# Fitting a nanobody to a DUF2288 protein

A binding site that mixes oily and charged side chains poses a double problem: the binder must cover nonpolar surface without depriving polar groups of partners. This site, on a DUF2288 domain-containing protein from Pseudomonadota, sets tryptophan, methionine and aliphatic residues among lysines, an arginine and an aspartate. All structures and outcomes here come from computation, not measurement.

Target sequence: MTEPIELMRAKLNTETAKTDWAELRPFFAKGQLIKVDNRLDLVDVAAHIAADDTESVREWMMSGQLVKLDDKTALDWEERKPAIWTVVLAPWILVQERGH

Starting nanobody: QVQLQESGGGLVQPGGSLRLSCAASGSTFRNSPMGWYRQAPGKQRELVAAILNEVFPSYADSVKGRFTISRDNAKNTVYLQMNSLKPEDTAVYYCTANSYRRGVQYWGQGTQVTVSS

Modelled complex:
């Protein structure tokens, strides 16, 4: 049985964490951080990826709303040390700077 | 009923190259990770490279710059191009595919890569 996307969203929400850049730094080096555009709901994006919703995920990637975290952003986060929200989809981590 | 079939392993001299392939059957893995783990004698199994869909690759530090992972979702196949091979790369290489929805990681039977003079 395929889990409804709403059930998957609730499950993933319990794994959402506010994380400091220092904890994310090792994963950046491995290419495992995916930045989620602030206009998107982080938990919703994670749920769509987990459900293998190829249409939504492809659209977000093509529009630049899901991108590999780049060096410029990593340097900015190193300097400013903002609060960063995360959802783990091992081995990847989706990241979003809230309120930005 | 999901099966992963590796190919392309073998014996190669240091500095040489190999290309591993892994074809999945019984399911498709379009937005789910596919990747490669390796296990050398006496060592724990380690993640070498993985790719989320066709766009987001990830590499272990020890292979970054030398190995390239790619996938062709139309063929349900993942590839590992291994260049500048070192004796330390000698291991059994296992193809994997993850289903986040099912909470399951599927494994191939492994292919031996030996880098030796």
């Amino acid at each position: 049985m395929t889990e409804p996307i709403e059930l998957m969203r609730a499950k993933l929400n319990t794994e959402t964490a506010k994380t400091d850049w220092a904890e994310l730094r090792p994963f950046f080096a491995k290419g495992q951080l995916i930045k989620v555009d602030n206009r998107l709901d982080l938990v919703d994006v994670a749920a769509h990826i987990a459900a293998d919703d190829t249409e939504s995920v492809r659209e977000w990637m093509m529009s630049g709303q899901l991108v590999k975290l780049d060096d410029k952003t990593a340097l900015d986060w190193e300097e400013r040390k903002p609060a960063i929200w995360t959802v783990v989809l091992a081995p990847w981590i989706l990241v979003q700077e809230r309120g930005h | 009923q999901v099966q992963l079939q590796e190919s392309g392993g073998g014996l190669v001299q240091p500095g040489g190259s190999l290309r591993l392939s892994c074809a999945a059957s019984g399911s498709t893995f379009r937005n789910s990770p596919m990747g490669w783990y390796r296990q050398a004698p006496g060592k724990q199994r380690e993640l070498v490279a993985a790719i989320l869909n066709e766009v987001f690759p990830s590499y272990a530090d020890s292979v970054k710059g030398r190995f390239t992972i790619s996938r062709d979702n139309a063929k349900n196949t993942v590839y590992l191009q291994m260049n500048s091979l070192k004796p330390e790369d000698t291991a059994v290489y296992y193809c994997t595919a993850n289903s986040y929805r099912r909470g399951v990681q599927y494994w191939g039977q492994g292919t031996q890569v030996t880098v030796s003079s």

Numbering is sequential along each chain and follows no antibody scheme. Initially, the binder's CDR2 loop places Ala50, Leu52 and Ser58 against target Trp92, and Phe56 against target Ile34, Met61 and residues 66 to 68. CDR1 meets target Asp52 and Thr54, while Tyr100 in CDR3 hydrogen-bonds to the backbone of target Leu89 and Ala90. Each candidate is compared with the baseline, the best design so far.

## Candidate 1

Swapping binder proline 33 to isoleucine, asparagine 53 to lysine, serine 58 to asparagine and tyrosine 59 to lysine is strongly disfavored by the calculation. The original residues touch target Lys30, Gln32, Met61 and Trp92. The candidate cannot be placed reliably, so the cause is unresolved.

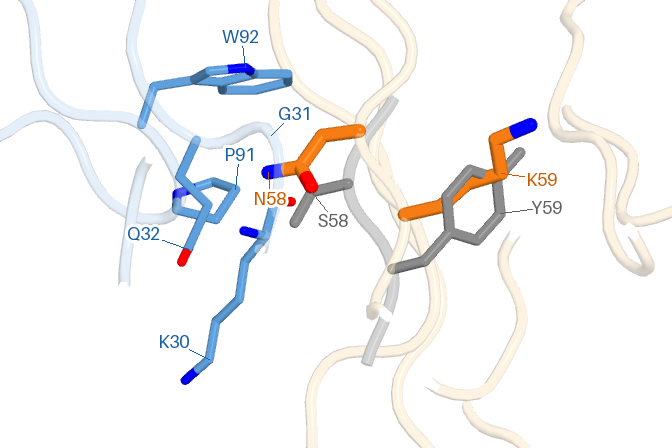
Serine 58 to asparagine and tyrosine 59 to lysine, with old side chains gray, new ones orange, and target residues including Lys30, Gln32 and Trp92 blue. Dashes in these pictures mark polar contacts in a single prediction; the text counts only contacts that most of the models share.

## Candidate 2

With threonine 28 to aspartate, arginine 30 to serine, asparagine 53 to phenylalanine and tyrosine 59 to arginine, the nanobody is expected to be a stronger binder and becomes the baseline. In CDR2, Asn53 touches only target Met61, whereas Phe53 also covers Ile49 and Val57. This nonpolar burial plausibly outweighs losing binder Arg30's contact with target Thr54, though no swap is isolated.

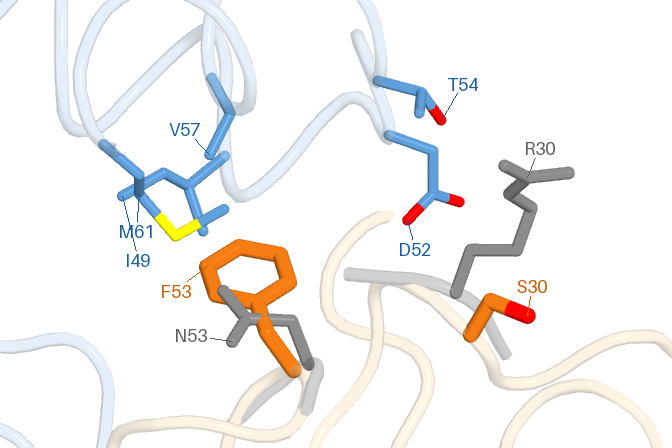
Asparagine 53 to phenylalanine and arginine 30 to serine, near target Ile49, Thr54, Val57 and Met61.

## Candidate 3

Leucine 52 to tryptophan, phenylalanine 56 to leucine, asparagine 98 to glutamine and arginine 101 to serine together are expected to give a much weaker binder. Trp52 reaches more target residues and Ser101 hydrogen-bonds to target Asp52, but Leu56 gives up target Leu66, Val67 and Trp92. Losing the broad ring at 56, or crowding at 52, may outweigh the gains.

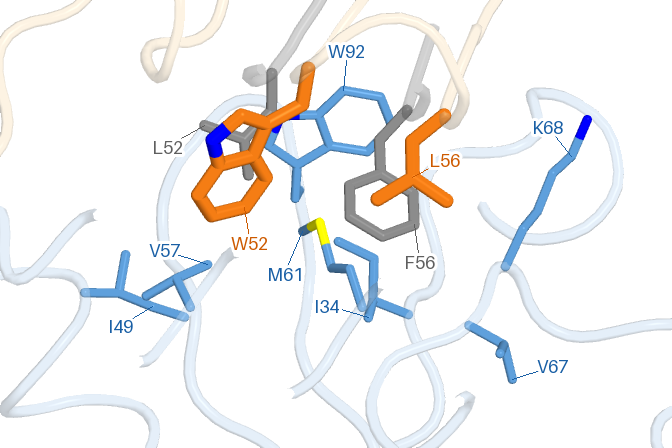
Phenylalanine 56 to leucine and leucine 52 to tryptophan, near target Ile34, Met61 and Trp92.

## Candidate 4

Alone, phenylalanine 53 to leucine is disfavored by the calculation. Leucine keeps target Val57 and Met61 but misses Ile49. Both side chains are hydrophobic, which suggests that size or flatness also matters.

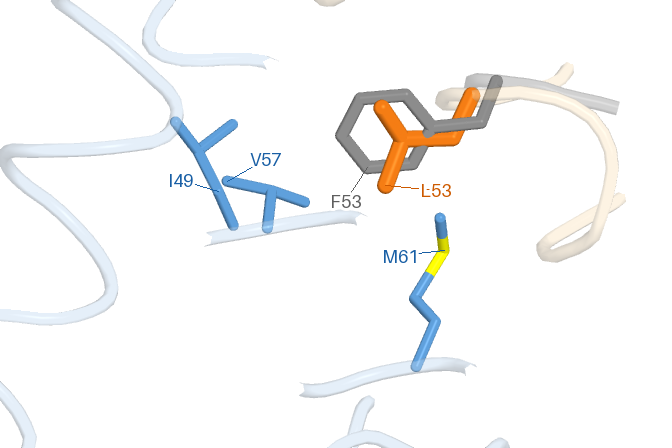
Phenylalanine 53 to leucine, beside target Ile49, Val57 and Met61.

## Candidate 5

The calculation favors asparagine 31 to aspartate with proline 57 to threonine, and both enter the baseline. In CDR1, Asp31 keeps the hydrogen bond to target Thr54, while position 57 still only grazes the target. Binder Arg59 gains hydrogen bonds to the backbone of target Ala29 and Lys30, perhaps because removing proline lets CDR2 settle.

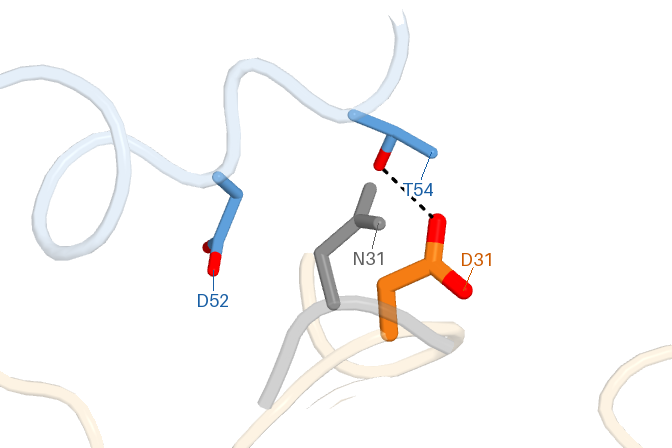
Asparagine 31 to aspartate, beside target Asp52 and Thr54.

## Candidate 6

After swapping valine 55 to glycine, the design is expected to be a much weaker binder. Valine only brushes target Met61, but without it binder Ser58 loses hydrogen bonds to target Lys30 and Gln32, and binder Phe56 leaves target Leu66. Glycine's flexibility may unsettle CDR2.

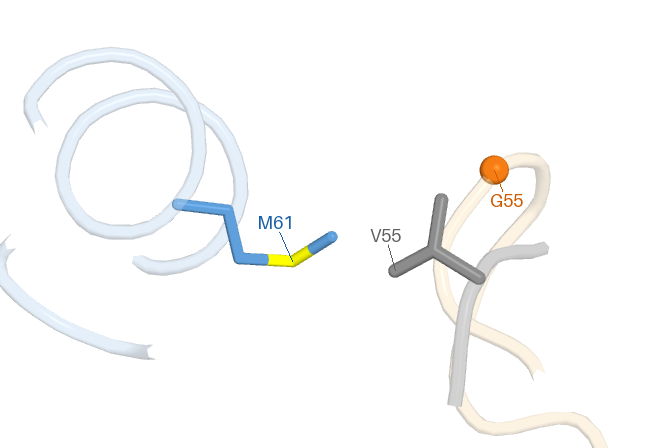
Valine 55 to glycine, beside target Met61.

## Candidate 7

Proline 33 to alanine is favored by the calculation and carried forward. Neither residue makes a lasting target contact, and binder Asp31 now lies near the like-charged target Asp52. The contacts do not explain the gain.

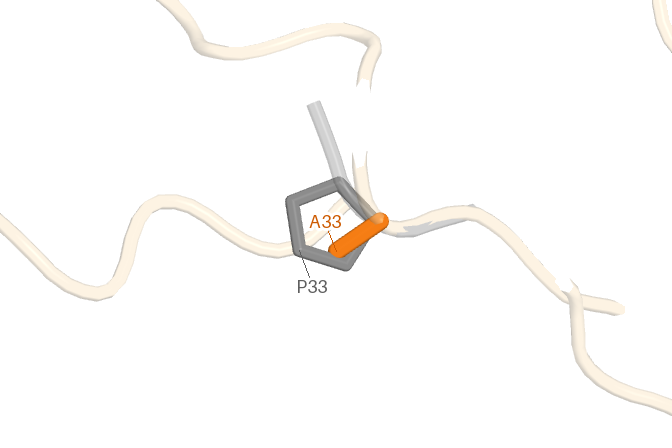
Proline 33 to alanine, with no target residue close enough to draw.

## Candidate 8

Pairing serine 58 to aspartate with arginine 101 to methionine is strongly disfavored by the calculation. Met101 rests against target Pro4, Met8, Ala50 and Ala51, but position 58 leaves target Trp92, and binder Arg59 loses its backbone hydrogen bond to target Lys30. A carboxylate may be costly to bury beside tryptophan.

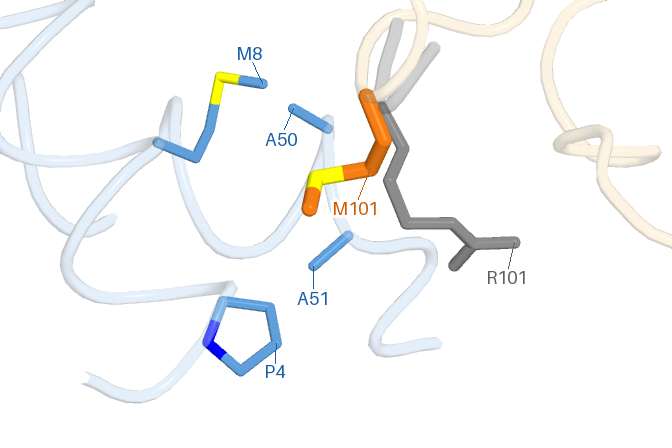
Arginine 101 to methionine, near target Pro4, Met8, Ala50 and Ala51.

## Candidate 9

Phenylalanine 53 to aspartate is expected to make a much weaker binder. The nanobody adopts a different pose, with Asp53 forming a salt bridge to target Lys68. The charge presumably suits the ring's former patch, target Ile49, Thr54 and Val57, poorly.

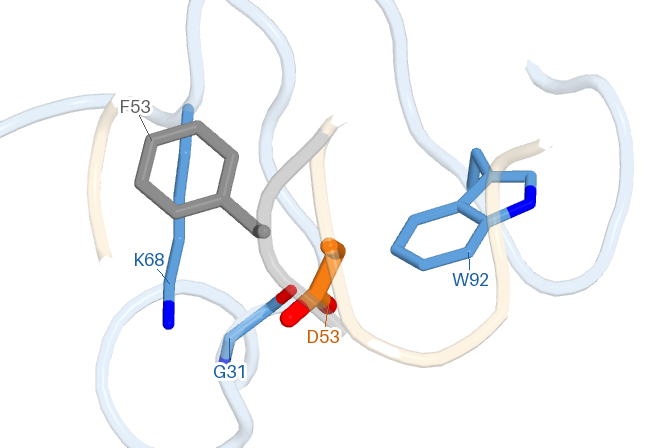
Phenylalanine 53 to aspartate near target Lys68 and Trp92, with the old binder overlaid on the new pose.

## Candidate 10

The calculation disfavors phenylalanine 53 to isoleucine. Contacts with target Thr54 and Val57 survive, but Ile49 is lost, as is binder Arg59's backbone bond to target Lys30. A branched aliphatic group again seems an incomplete substitute for a ring.

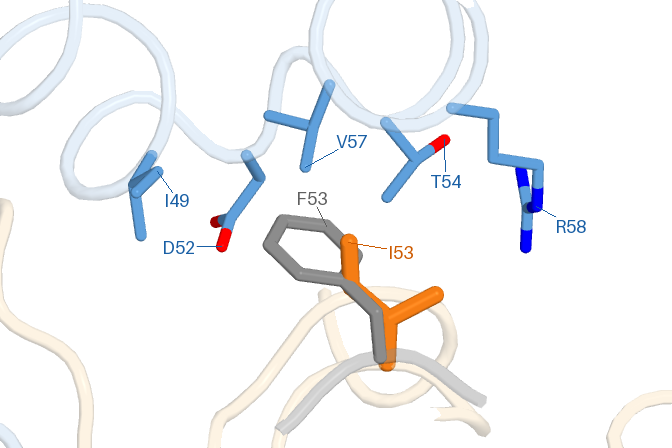
Phenylalanine 53 to isoleucine, near target Ile49, Thr54 and Val57.

## Candidate 11

Swapping leucine 52 to tyrosine is expected to yield a much weaker binder. Leu52 nestles against target Ile49 and Trp92, where a longer, hydroxyl-tipped ring may not fit. No dependable pose emerges to check this.

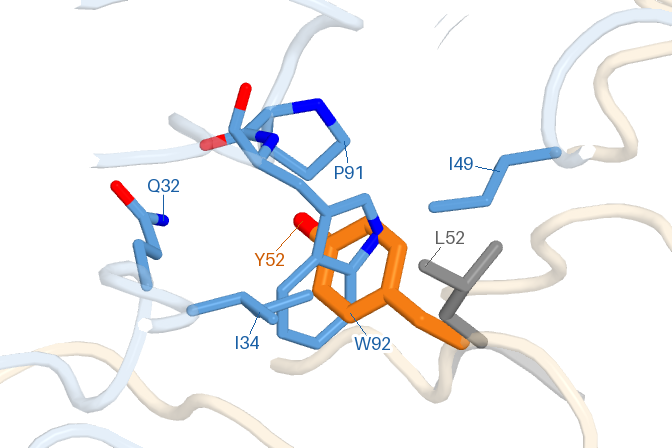
Leucine 52 to tyrosine, overlaid on the baseline pose near target Ile49 and Trp92.

## Candidate 12

Valine 55 to phenylalanine with serine 58 to lysine is disfavored by the calculation. Phe55 adds contacts with target Val57 and Arg58, and Lys58 with target Lys30 and Gln32, yet binder Arg59's backbone bond disappears. Extra bulk, or positive charge beside target Lys30, may be responsible.

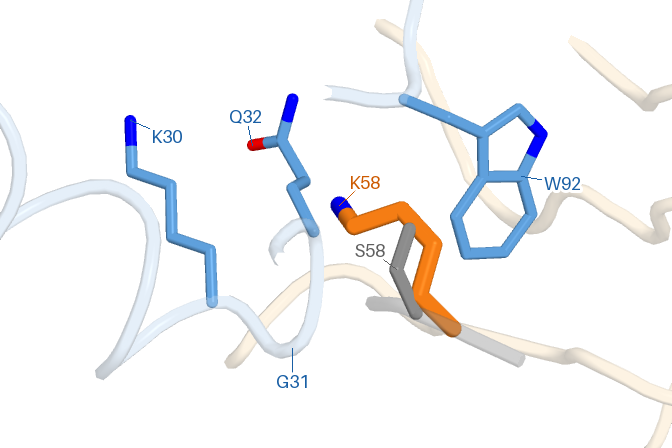
Serine 58 to lysine, near target Lys30, Gln32 and Trp92.

## Candidate 13

Carrying serine 30 to histidine, isoleucine 51 to glutamate, serine 58 to leucine and arginine 59 to glutamine, this candidate is expected to be a much weaker binder. Hydrogen bonds vanish from position 30 to target Asp52 and from 59 to target Lys30. These losses may contribute, as may a charge at formerly nonpolar position 51.

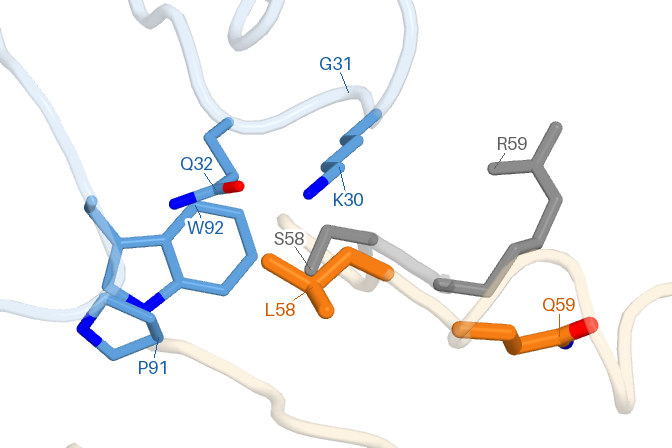
Serine 58 to leucine and arginine 59 to glutamine, near target Lys30, Gln32 and Trp92.

## Candidate 14

Phenylalanine 53 to tyrosine with asparagine 98 to valine comes out about even in the calculation, so the baseline stands. Tyr53 covers target Thr54, Val57 and Met61 without Ile49, and Val98 cannot keep asparagine's hydrogen bond to target Ala90. Unless the swaps offset each other, the aromatic ring seems more important than the Ile49 contact itself.

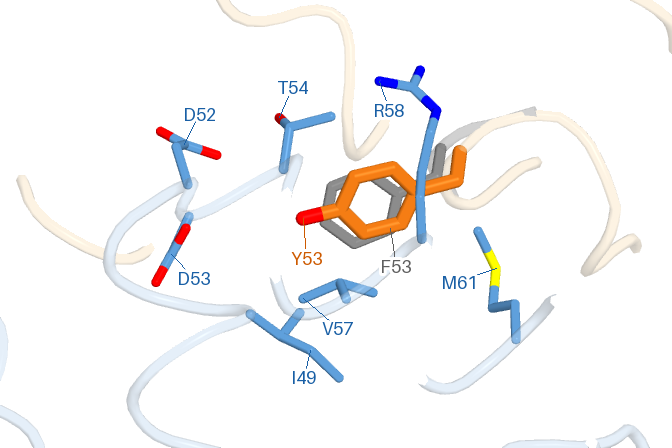
Phenylalanine 53 to tyrosine, near target Ile49, Thr54, Val57 and Met61.

## Candidate 15

Phenylalanine 29 to leucine, phenylalanine 53 to threonine, arginine 59 to tyrosine and tyrosine 100 to histidine are together strongly disfavored by the calculation. The binder docks differently, with Thr53 on target Trp92 and His100 lacking tyrosine's bonds to target Leu89 and Ala90. Replacing the rings at both 53 and 100 may release the original pose.

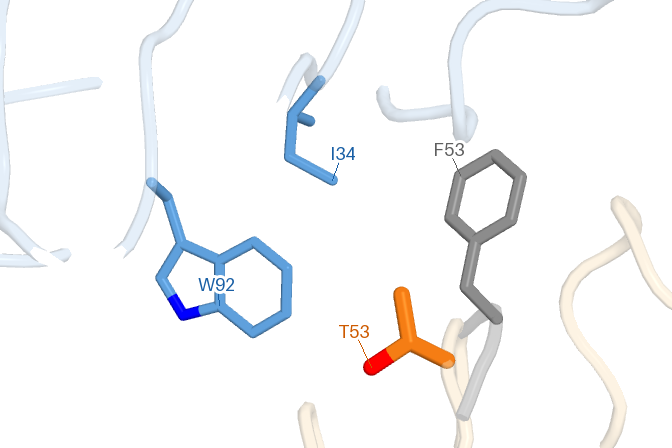
Phenylalanine 53 to threonine near target Ile34 and Trp92, with the old binder overlaid on the new pose.

## Candidate 16

Combining glutamate 54 to glycine, serine 58 to aspartate, tyrosine 100 to leucine and arginine 101 to isoleucine is expected to give a much weaker binder. Its placement is uncertain, but glycine cannot make Glu54's salt bridge to target Arg58, and leucine lacks Tyr100's hydrogen-bonding hydroxyl.

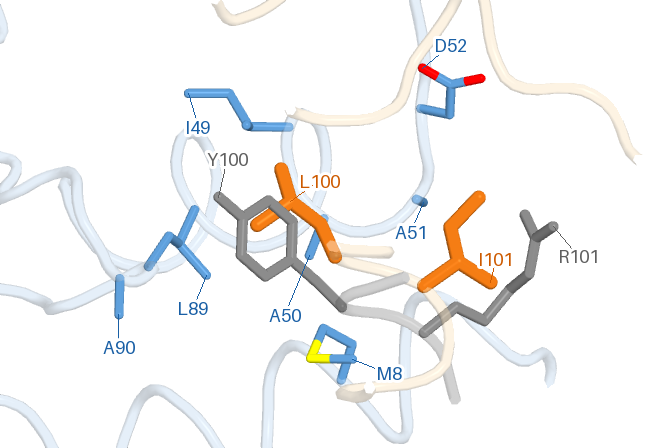
Tyrosine 100 to leucine and arginine 101 to isoleucine, overlaid on the baseline pose near target Met8, Ala50 and Leu89.

## Candidate 17

Serine 30 to isoleucine, serine 32 to arginine, glutamate 54 to asparagine and tyrosine 100 to glycine are heavily disfavored by the calculation. The swaps remove both serines that bond to target Asp52, the charge paired with target Arg58, and the CDR3 ring. Without a reliable pose or single swaps, their effects cannot be separated.

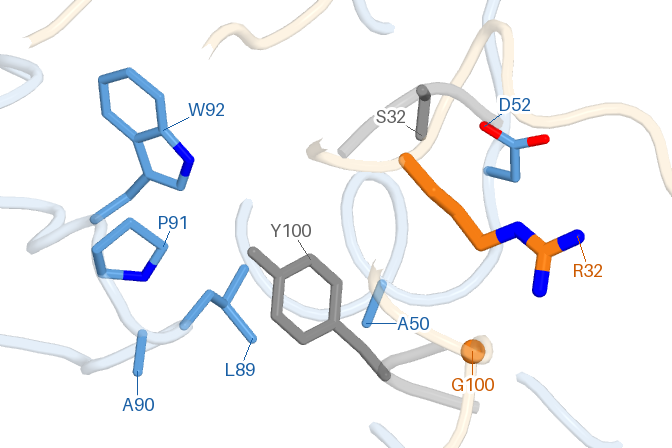
Tyrosine 100 to glycine and serine 32 to arginine, overlaid on the baseline pose near target Asp52, Leu89 and Ala90.

## Candidate 18

With phenylalanine 53 to tyrosine and arginine 59 to proline, the design is expected to be a much weaker binder. The pose shifts, and the backbone bond to target Lys30 is lost. Since candidate 14 tolerates Tyr53, the likelier cause is proline, which constrains the backbone and has no amide hydrogen to donate.

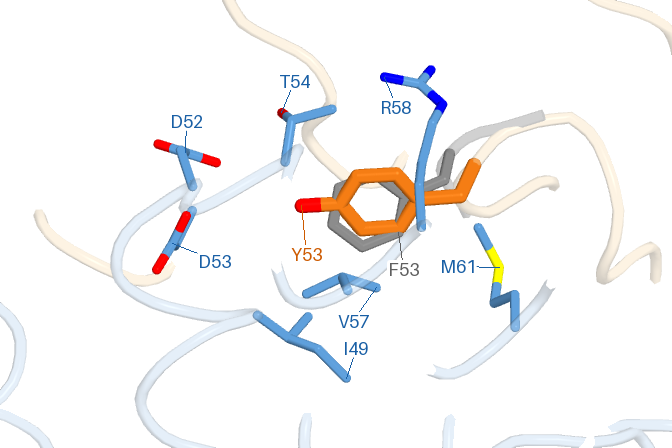
Phenylalanine 53 to tyrosine, near target Thr54, Val57 and Met61.

## What the target wants

The best design is candidate 7, which also carries the swaps of candidates 2 and 5 and is expected to be a much stronger binder than the starting nanobody.

Final sequence: QVQLQESGGGLVQPGGSLRLSCAASGSDFSDSAMGWYRQAPGKQRELVAAILFEVFTSRADSVKGRFTISRDNAKNTVYLQMNSLKPEDTAVYYCTANSYRRGVQYWGQGTQVTVSS

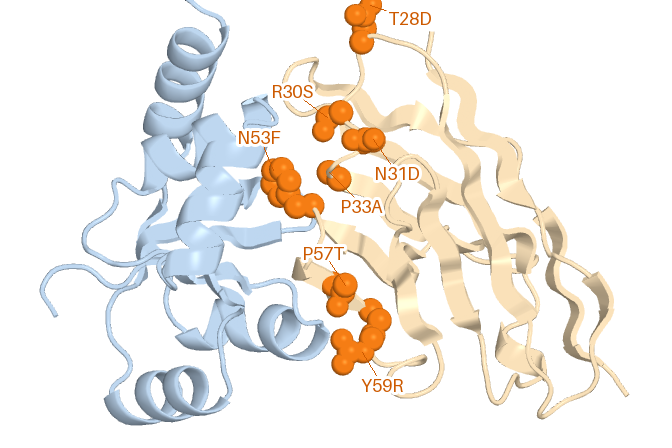
The final complex, with the target pale blue, the binder pale orange and side chains that differ from the start as orange spheres.

The predictions favor a hydrophobic CDR2: leucine at 52 against target Ile49 and Trp92, an aromatic ring at 53 over target Thr54 and Val57, and valine rather than glycine at 55. In CDR1, they prefer alanine to proline at 33, for reasons the contacts leave open.

On the less direct evidence of combined swaps, they also favor keeping Phe56 across the patch around target Ile34, a small neutral serine at 58, and Tyr100 bonded to the backbone of target Leu89 and Ala90. Polar links complete the modelled interface: binder Ser30 and Ser32 to target Asp52, binder Glu54 to target Arg58, and the backbone of binder Arg59 to target Lys30.

The predictions argue against large rings at 52, aliphatic or charged residues at 53, charge or bulk at 58, and proline at 59. Added contacts do not reliably compensate for disturbing the existing packing and backbone hydrogen bonds.